# Reshaping an antibody against a Nocardia MarR family protein

The surface this antibody covers, on a MarR family protein from Nocardia, runs across two helical stretches and the short strand between them. It mixes charged side chains with tyrosines and alanines, offering both salt bridge partners and places for a ring to rest.

Target sequence: MTITEARVMAAVKQHGPQSIAEVAANTGLSPRSVRGAVDELAYRGWLRRSGDHWDFTENGRAYINTPRGRNALDVPPLKAQAR

The binder is an antibody Fv, made of heavy and light variable domains.

Starting design: VH: EVQLQQSGPELVKPGASVKMSCKASGYTFTDYNMHWVKQKPGQGLEWIGYIYPYTGRTKYNEKFKGKATLTSDKSSSTAYMELSSLTSEDSAVYYCARVDGGFYWGQGTLVTVSA VL: DIVMTQSPATLSVTPGDRVSLSCRASQSVEEFVHWYRQKSHESPRLLIKYASKLASGIPSRFSGSGSGSDFTLSINSVEPEDVGVYYCQNNLYQPITFGSGTKLEIK

A model of the two together, with the target as the first chain:
């Protein structure tokens, strides 16, 4: 899992289901980078598209709640979480 | 209701190819990965691989690279598996399975390879 | 590849018995183990998710436990319809792997 993918997963964990634009706003990543990350995470079975939003699969939600998953998502933000 | 309807049994000759189908209903086909599993008669379960239908990207168990080819058709909500260069070792029931946590299985397609 | 080792291979029991089926992974798979029952001439059916969570529509006599590399499926009072082969599944690492199965029989 890349740092970009970890930032996307962390944003979905913090904010719940999000569109590409919402994840981009919440992470500071470009929409293109977010698109690439959610597609890779969905291919791996961690995220799932539901309408225009992305959320965890059951498998992804189980993973992020393990000690290993918490460590993997503990990454520095690109953007200060001021708002 | 989620349903996976697989194509009927196939009797084929060695060296031939066969293509089987798995039609999904009751959910948004492109939102879930579709897995395929082999079971030889009276034996256990072997994972073949999966397709992510939204993009068509695939992942294969190394054991089945060159044997199995996974495709899908978004417009018909149907996943396909083609088996090539058939031998008697390919005689088995083949399952498709939608993954959402665990596997939710179709009824299986029996392939019999006979001279 | 993760090897999932099931024991016993065959278990012969009387209706009403409490039984336990063992599954051991060759390395830690955390809680990412699912259990299936396959009745004769049927596809597998999901029983237990993530080592311990009962799947929808499954009777409460089924339960699961374990974490890491050692997992147990329990049936607290076996019924005749529980006959079949039980498989555990590694769902953490690819390739996804299954145990060789435990065949449950009624005496």
């Amino acid at each position: 899992m890349t740092i970009t993918e970890a930032r996307v997963m962390a944003a979905v964990k913090q904010h719940g289901p999000q569109s590409i634009a919402e994840v981009a706003a919440n992470t500071g990543l470009s929409p293109r980078s977010v698109r690439g990350a959610v597609d890779e995470l969905a291919y791996r079975g961690w995220l799932r598209r539901s309408g225009d939003h992305w959320d965890f699969t059951e498998n992804g939600r189980a993973y992020i709640n393990t000690p290993r998953g918490r460590n993997a998502l503990d990454v520095p933000p690109l953007k200060a979480q001021a708002r | 209701e989620v349903q996976l309807q697989q194509s009927g049994p196939e009797l084929v000759k060695p060296g031939a190819s066969v293509k089987m189908s798995c039609k999904a209903s009751g959910y948004t086909f492109t939102d879930y990965n579709m897995h395929w599993v082999k079971q030889k008669p009276g034996q256990g379960l072997e994972w073949i691989g999966y397709i992510y239908p939204y993009t068509g990207r695939t992942k294969y168990n190394e054991k089945f690279k060159g044997k199995a080819t996974l495709t899908s058709d978004k417009s018909s909500s149907t996943a396909y598996m083609e088996l090539s260069s058939l031998t008697s070792e390919d005689s088995a029931v083949y399952y498709c399975a939608r993954v959402d946590g665990g596997f939710y299985w179709g009824q299986g397609t029996l392939v019999t390879v006979s001279a | 590849d993760i090897v999932m080792t099931q024991s016993p291979a065959t278990l012969s029991v009387t209706p009403g018995d409490r039984v336990s089926l063992s599954c051991r992974a060759s390395q830690s798979v955390e809680e990412f183990v699912h259990w299936y029952r396959q009745k004769s001439h049927e596809s597998p059916r999901l029983l237990i998710k993530y080592a311990s969570k009962l799947a929808s529509g499954i009777p409460s006599r089924f339960s699961g436990s374990g974490s890491g590399s050692d997992f147990t499926l329990s049936i607290n009072s076996v019924e005749p319809e529980d006959v079949g082969v039980y498989y555990c599944q590694n769902n953490l690492y690819q390739p996804i792997t299954f145990g060789s199965g435990t065949k449950l029989e009624i005496k």

Binder residues carry the prefix H: or L: for the heavy or light chain, and target residues have no prefix. Numbering is sequential along each chain and follows no antibody scheme. Every structure and binding effect here is computed, not measured.

At the start, the heavy chain covers E40, A42 and Y43 on one helix and R48 and R49 on the strand. The light chain covers the helical patch from E58 to R68. Each step applies changes chosen by a script to the baseline, meaning the best design so far.

## 1. H:D31Y

Does predicted binding get worse or better with H:D31Y? Far worse, so the starting design remains the baseline.

In the first heavy-chain binding loop, CDR-H1, H:D31 rests against R48 and forms a salt bridge with R49. An acid is a natural partner for these two arginines. Tyrosine removes the charge and adds bulk, either of which may be why this variant has no reliable modelled pose.

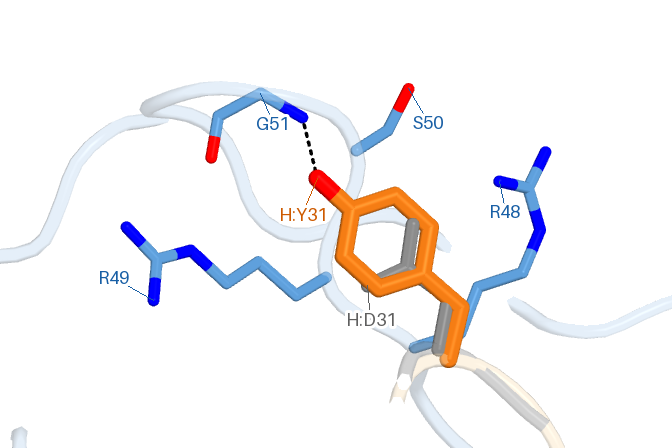
H:D31Y beside target R48, R49, S50 and G51, with the old side chain gray, the new one orange and the target's residues blue. Throughout, dashed lines are the polar contacts of just the one model drawn; the discussion ignores those that don't recur across predictions.

## 2. H:Y32N, H:Y54G and L:F32V

Are H:Y32N, H:Y54G and L:F32V expected to leave binding better or worse than the baseline? Much worse, and they are dropped.

Each removes an aromatic ring from the interface: H:Y32 lies against R48, H:Y54 against R49, and L:F32 against A62 and Y63. The smaller replacements probably cover too little surface. However, the variant cannot be placed with confidence, and no single change can be blamed.

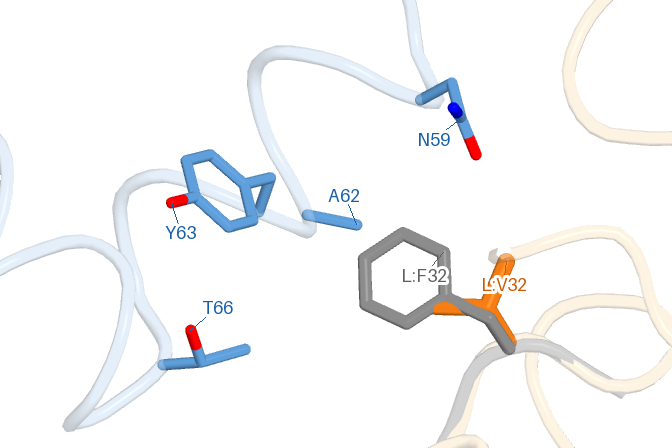
L:F32V overlaid on the baseline pose, near target N59, A62, Y63 and T66.

## 3. H:N33Q, L:E31N and L:N91S

In the model, do H:N33Q, L:E31N and L:N91S tighten or loosen the complex? They loosen it greatly, so the baseline stands.

H:N33 hydrogen bonds to the backbone of A42 and Y43, L:N91 hydrogen bonds to N59, and L:E31 only grazes T66. Hydrogen bonds demand precise distances, so lengthening one asparagine and shortening the other could spoil them. No trustworthy pose emerges to check this against.

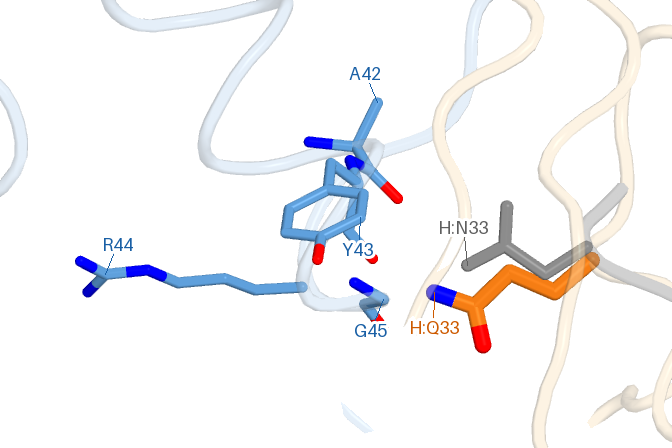
H:N33Q overlaid on the baseline pose, near target A42, Y43, R44 and G45.

## 4. L:L92F

Does binding get worse or better with L:L92F? Most likely neither, according to the prediction, and leucine stays.

L:L92, in CDR-L3, just brushes R68, whereas phenylalanine settles against it. Rings often pair well with arginine, but this extra contact brings no clear benefit.

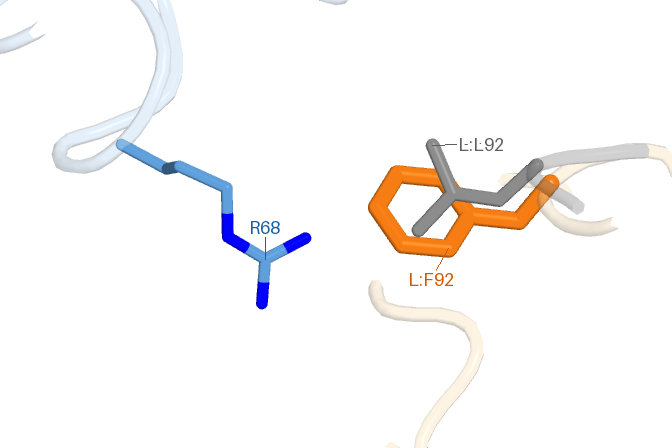
L:L92F beside target R68.

## 5. H:T30I

Does H:T30I leave the antibody binding better or worse than the baseline? Predicted binding looks about equal, and the change is not kept.

Both threonine and isoleucine only skim R49 from this CDR-H1 position, although neighboring H:D31 gains some packing against that arginine. The position seems too peripheral for this swap from polar to hydrophobic to matter.

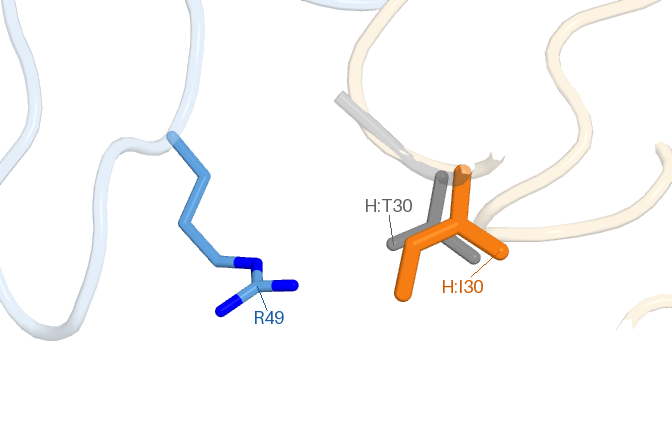
H:T30I beside target R49.

## 6. H:D31Y, H:Y54R and L:E30D

Do H:D31Y, H:Y54R and L:E30D tighten or loosen the computed complex? They tighten it, and all three enter the new baseline.

In CDR-H2, H:Y54 leans on R49, but its replacement H:R54 forms a salt bridge with D39. Nearby H:Y52 also gains a hydrogen bond and packing with D39. H:Y31 gives up the aspartate's salt bridge and lies across R48, R49 and S50, while its backbone and that of H:V99 hydrogen bond to R48. The shorter L:D30 keeps the salt bridge to R68 but loses the packing.

H:D31Y is harmful alone in step 1, so context matters. Perhaps anchoring CDR-H2 on D39 lets the tyrosine settle along the strand, though this step cannot divide the credit.

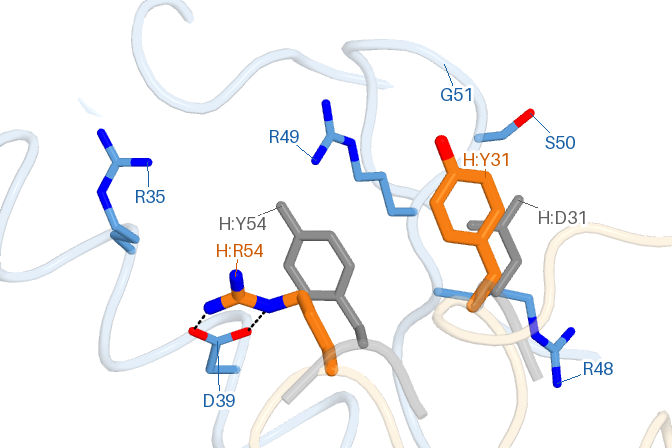
H:D31Y and H:Y54R among target R35, D39, R48, R49, S50 and G51.

## 7. H:Y52D, H:R57K and L:Y93M

Is binding predicted to get worse or better with H:Y52D, H:R57K and L:Y93M? Far worse, and none is carried forward.

In the baseline, H:Y52 fits against D39, A42 and Y43, while H:R57 pairs with E40 and rests on Y43. L:Y93 now hardly reaches R68. The variant's pose is uncertain, but replacing a ring with an acid beside acidic D39 is a plausible cause. Lysine may also be a poor substitute for arginine's flat end group against Y43.

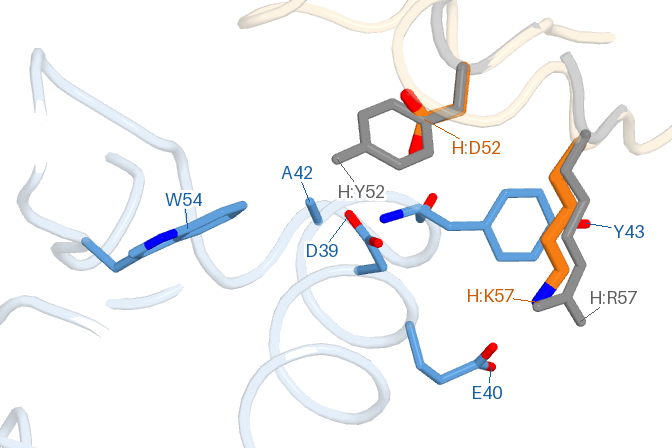
H:Y52D and H:R57K overlaid on the baseline pose, near target D39, E40, A42 and Y43.

## 8. H:N33Q, H:Y52I and H:D100E

Do H:N33Q, H:Y52I and H:D100E leave modelled binding better or worse than the baseline? Much worse, so all are discarded.

Isoleucine lacks the hydroxyl that H:Y52 offers D39, and glutamine may overshoot the backbone that H:N33 reaches. H:D100, in CDR-H3, now forms a salt bridge with R48 but sits near E58, so a longer acid could add repulsion. Without a dependable pose, these remain possibilities.

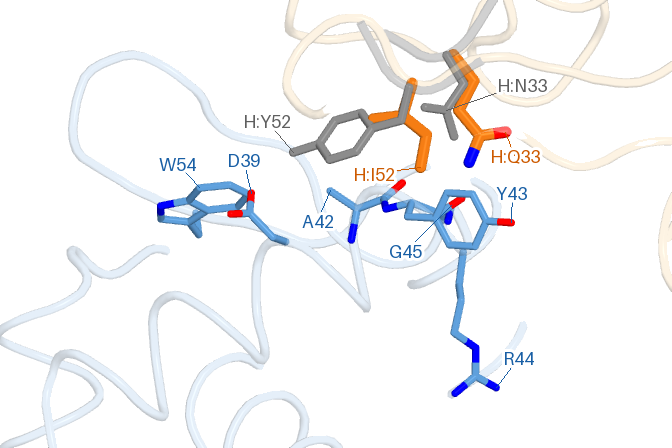
H:N33Q and H:Y52I overlaid on the baseline pose, near target D39, A42, Y43 and R44.

## 9. H:Y31R, H:Y52F and L:Y93S

In the model, do H:Y31R, H:Y52F and L:Y93S tighten or loosen the complex? They loosen it sharply, and the baseline holds.

H:Y31R brings positive charge to where the ring lies on R48 and R49. H:Y52F preserves a ring but cannot hydrogen bond to D39, and L:Y93S shrinks a side chain at the fringe of R68. Repulsion and the missing hydroxyl are reasonable suspects, though no convincing pose is found.

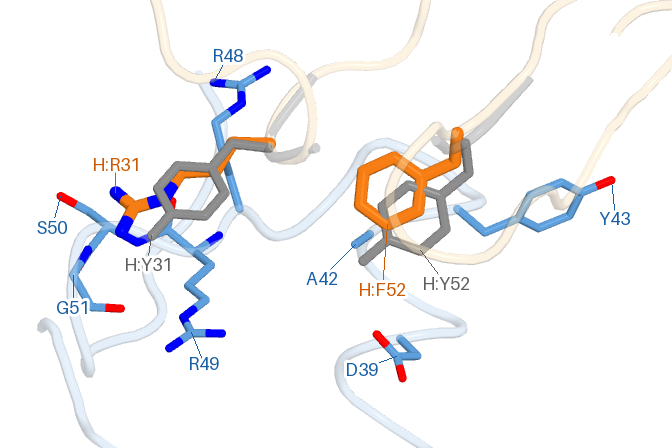
H:Y31R and H:Y52F overlaid on the baseline pose, near target D39, Y43, R48 and R49.

## 10. L:I96T

Does binding get worse or better with L:I96T? The prediction is worse, so isoleucine stays.

Neither side chain makes lasting contact with the target, so contacts do not explain the result. The hydrophobic isoleucine may help support CDR-L3 from within the antibody.

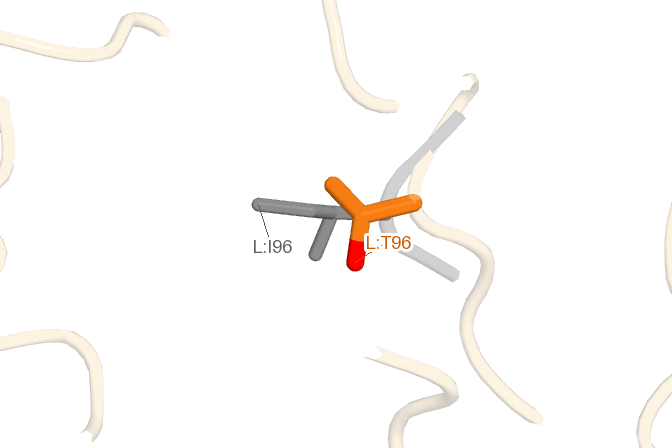
L:I96T, with no target residue close enough to be drawn.

## 11. H:R54Y

Is H:R54Y expected to leave binding better or worse than the baseline? Far worse, and arginine is retained.

This reversal isolates one change from step 6. Tyrosine hydrogen bonds to R49, but the salt bridge to D39 disappears, along with H:Y52's contacts there and H:Y31's backbone bond to R48. New light-chain contacts with E58 and N59 do not compensate. In this background, H:R54 appears to hold a wider network together.

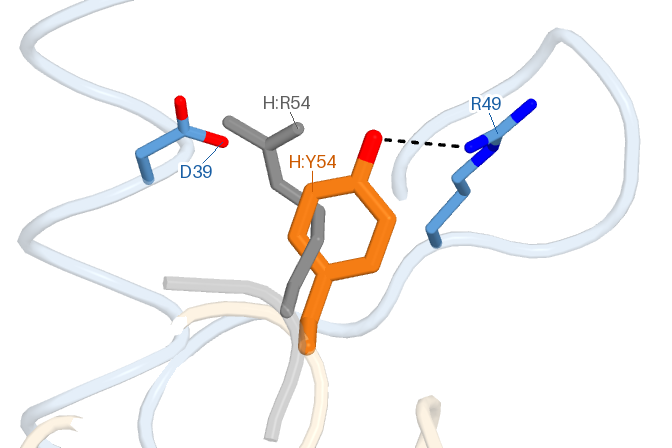
H:R54Y with target D39 and R49.

## 12. H:K59V, L:S28W and L:F32A

Do H:K59V, L:S28W and L:F32A tighten or loosen the modelled complex? They loosen it greatly and are set aside.

H:K59 lies along Y43 and L:F32 covers A62 and Y63, while L:S28 has no persistent target contact. The two shorter side chains could cost packing on both helical stretches at once. With the pose unresolved, an effect of the bulky tryptophan cannot be excluded.

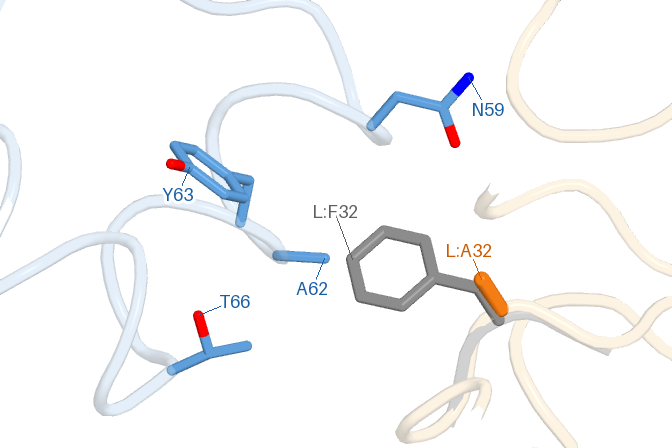
L:F32A overlaid on the baseline pose, near target N59, A62, Y63 and T66.

## 13. H:Y32E

Does computed binding get worse or better with H:Y32E? Worse, so tyrosine remains.

Glutamate replaces the ring's packing against R48 with a salt bridge. H:Y31 gains contacts with R49 and W54, but it loses its packing and backbone bond with R48, and H:V99 loses its bond too. Positively charged H:R98 also ends up near R48. The new charge pair seems worth less than the arrangement it disturbs.

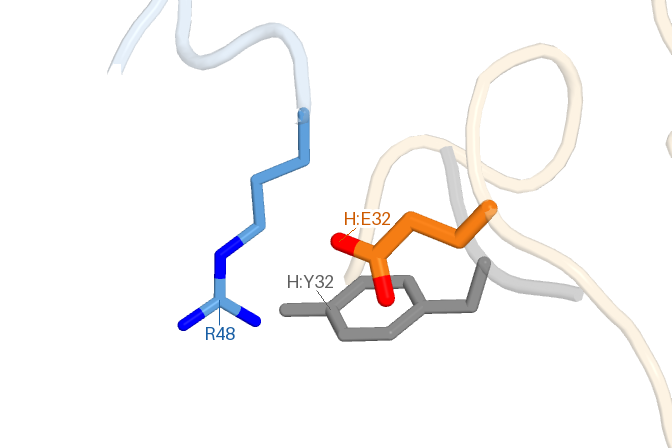
H:Y32E beside target R48.

## 14. L:P95S

Does L:P95S leave predicted binding better or worse than the baseline? Far better, and this variant becomes the baseline.

Neither proline nor serine holds a steady contact with the target, but their CDR-L3 neighbors gain some: L:Y93 settles against W46 and L:Q94 against R44. L:F32 also adds packing with N59, while L:N91 loses its hydrogen bond there. Proline restricts the backbone, so serine may free the loop to fit more closely.

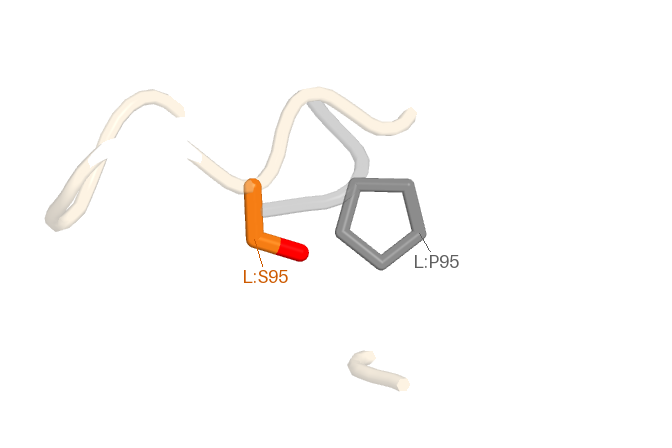
L:P95S, with no target residue close enough to be drawn.

## 15. L:F32N

In the model, does L:F32N tighten or loosen the complex? It loosens it, and phenylalanine is kept.

From CDR-L1, the ring spans N59, A62 and Y63. Asparagine makes only glancing contact with A62, and new packing between L:D30 and T66 does not make up the difference. This patch seems to prefer a large hydrophobic face, which also fits steps 2 and 12.

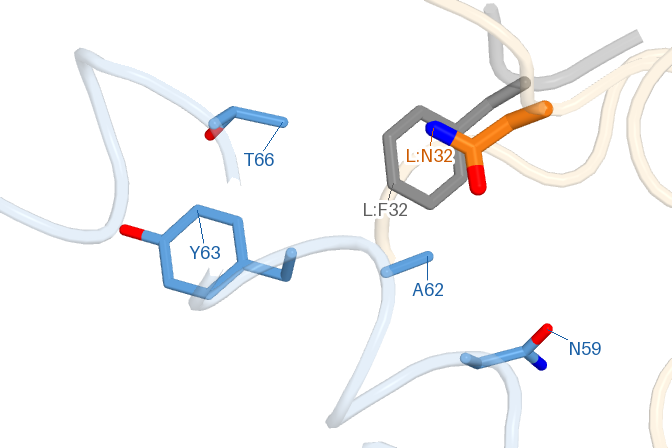
L:F32N near target N59, A62, Y63 and T66.

## What this target wants from a binder

The best design comes from step 14. It carries H:D31Y, H:Y54R, L:E30D and L:P95S, has a confidently modelled interface, and is predicted to bind far better than the start.

Final design: VH: EVQLQQSGPELVKPGASVKMSCKASGYTFTYYNMHWVKQKPGQGLEWIGYIYPRTGRTKYNEKFKGKATLTSDKSSSTAYMELSSLTSEDSAVYYCARVDGGFYWGQGTLVTVSA VL: DIVMTQSPATLSVTPGDRVSLSCRASQSVDEFVHWYRQKSHESPRLLIKYASKLASGIPSRFSGSGSGSDFTLSINSVEPEDVGVYYCQNNLYQSITFGSGTKLEIK

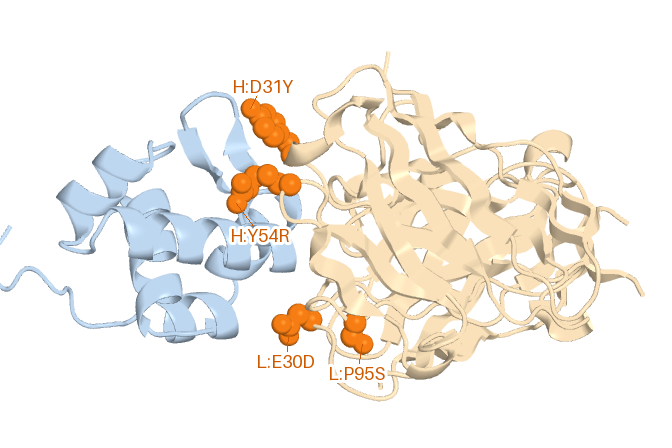
The whole final complex, with the target pale blue, the binder pale orange and side chains that differ from the start as orange spheres.

On the helix bearing D39 and E40, the predictions favor arginines facing the acids, at H:R54 and H:R57. Beside them, H:Y50 and H:Y52 supply rings against Y43, and the short amide of H:N33 reaches the target's backbone. Of these, only H:R54 is tested alone.

Along the strand, the favored design lays H:Y31 and H:Y32 against R48, with H:D100 supplying the opposite charge. Tyrosine at H:31 fares well only in designs that also have H:R54.

On the light-chain side, the predictions favor a large ring at L:F32, flanked by L:Y50 and by salt bridges from L:K49 to E58 and L:D30 to R68. Behind the contacts, they prefer serine over proline at L:95, with L:Y93 and L:Q94 reaching the target, and isoleucine over threonine at L:96.

They disfavor shrinking well-packed rings, trading H:Y32 for an acid, and giving up the salt bridge to D39. Every combination that alters H:N33 or H:Y52 also fares badly, so those two are safest left in place.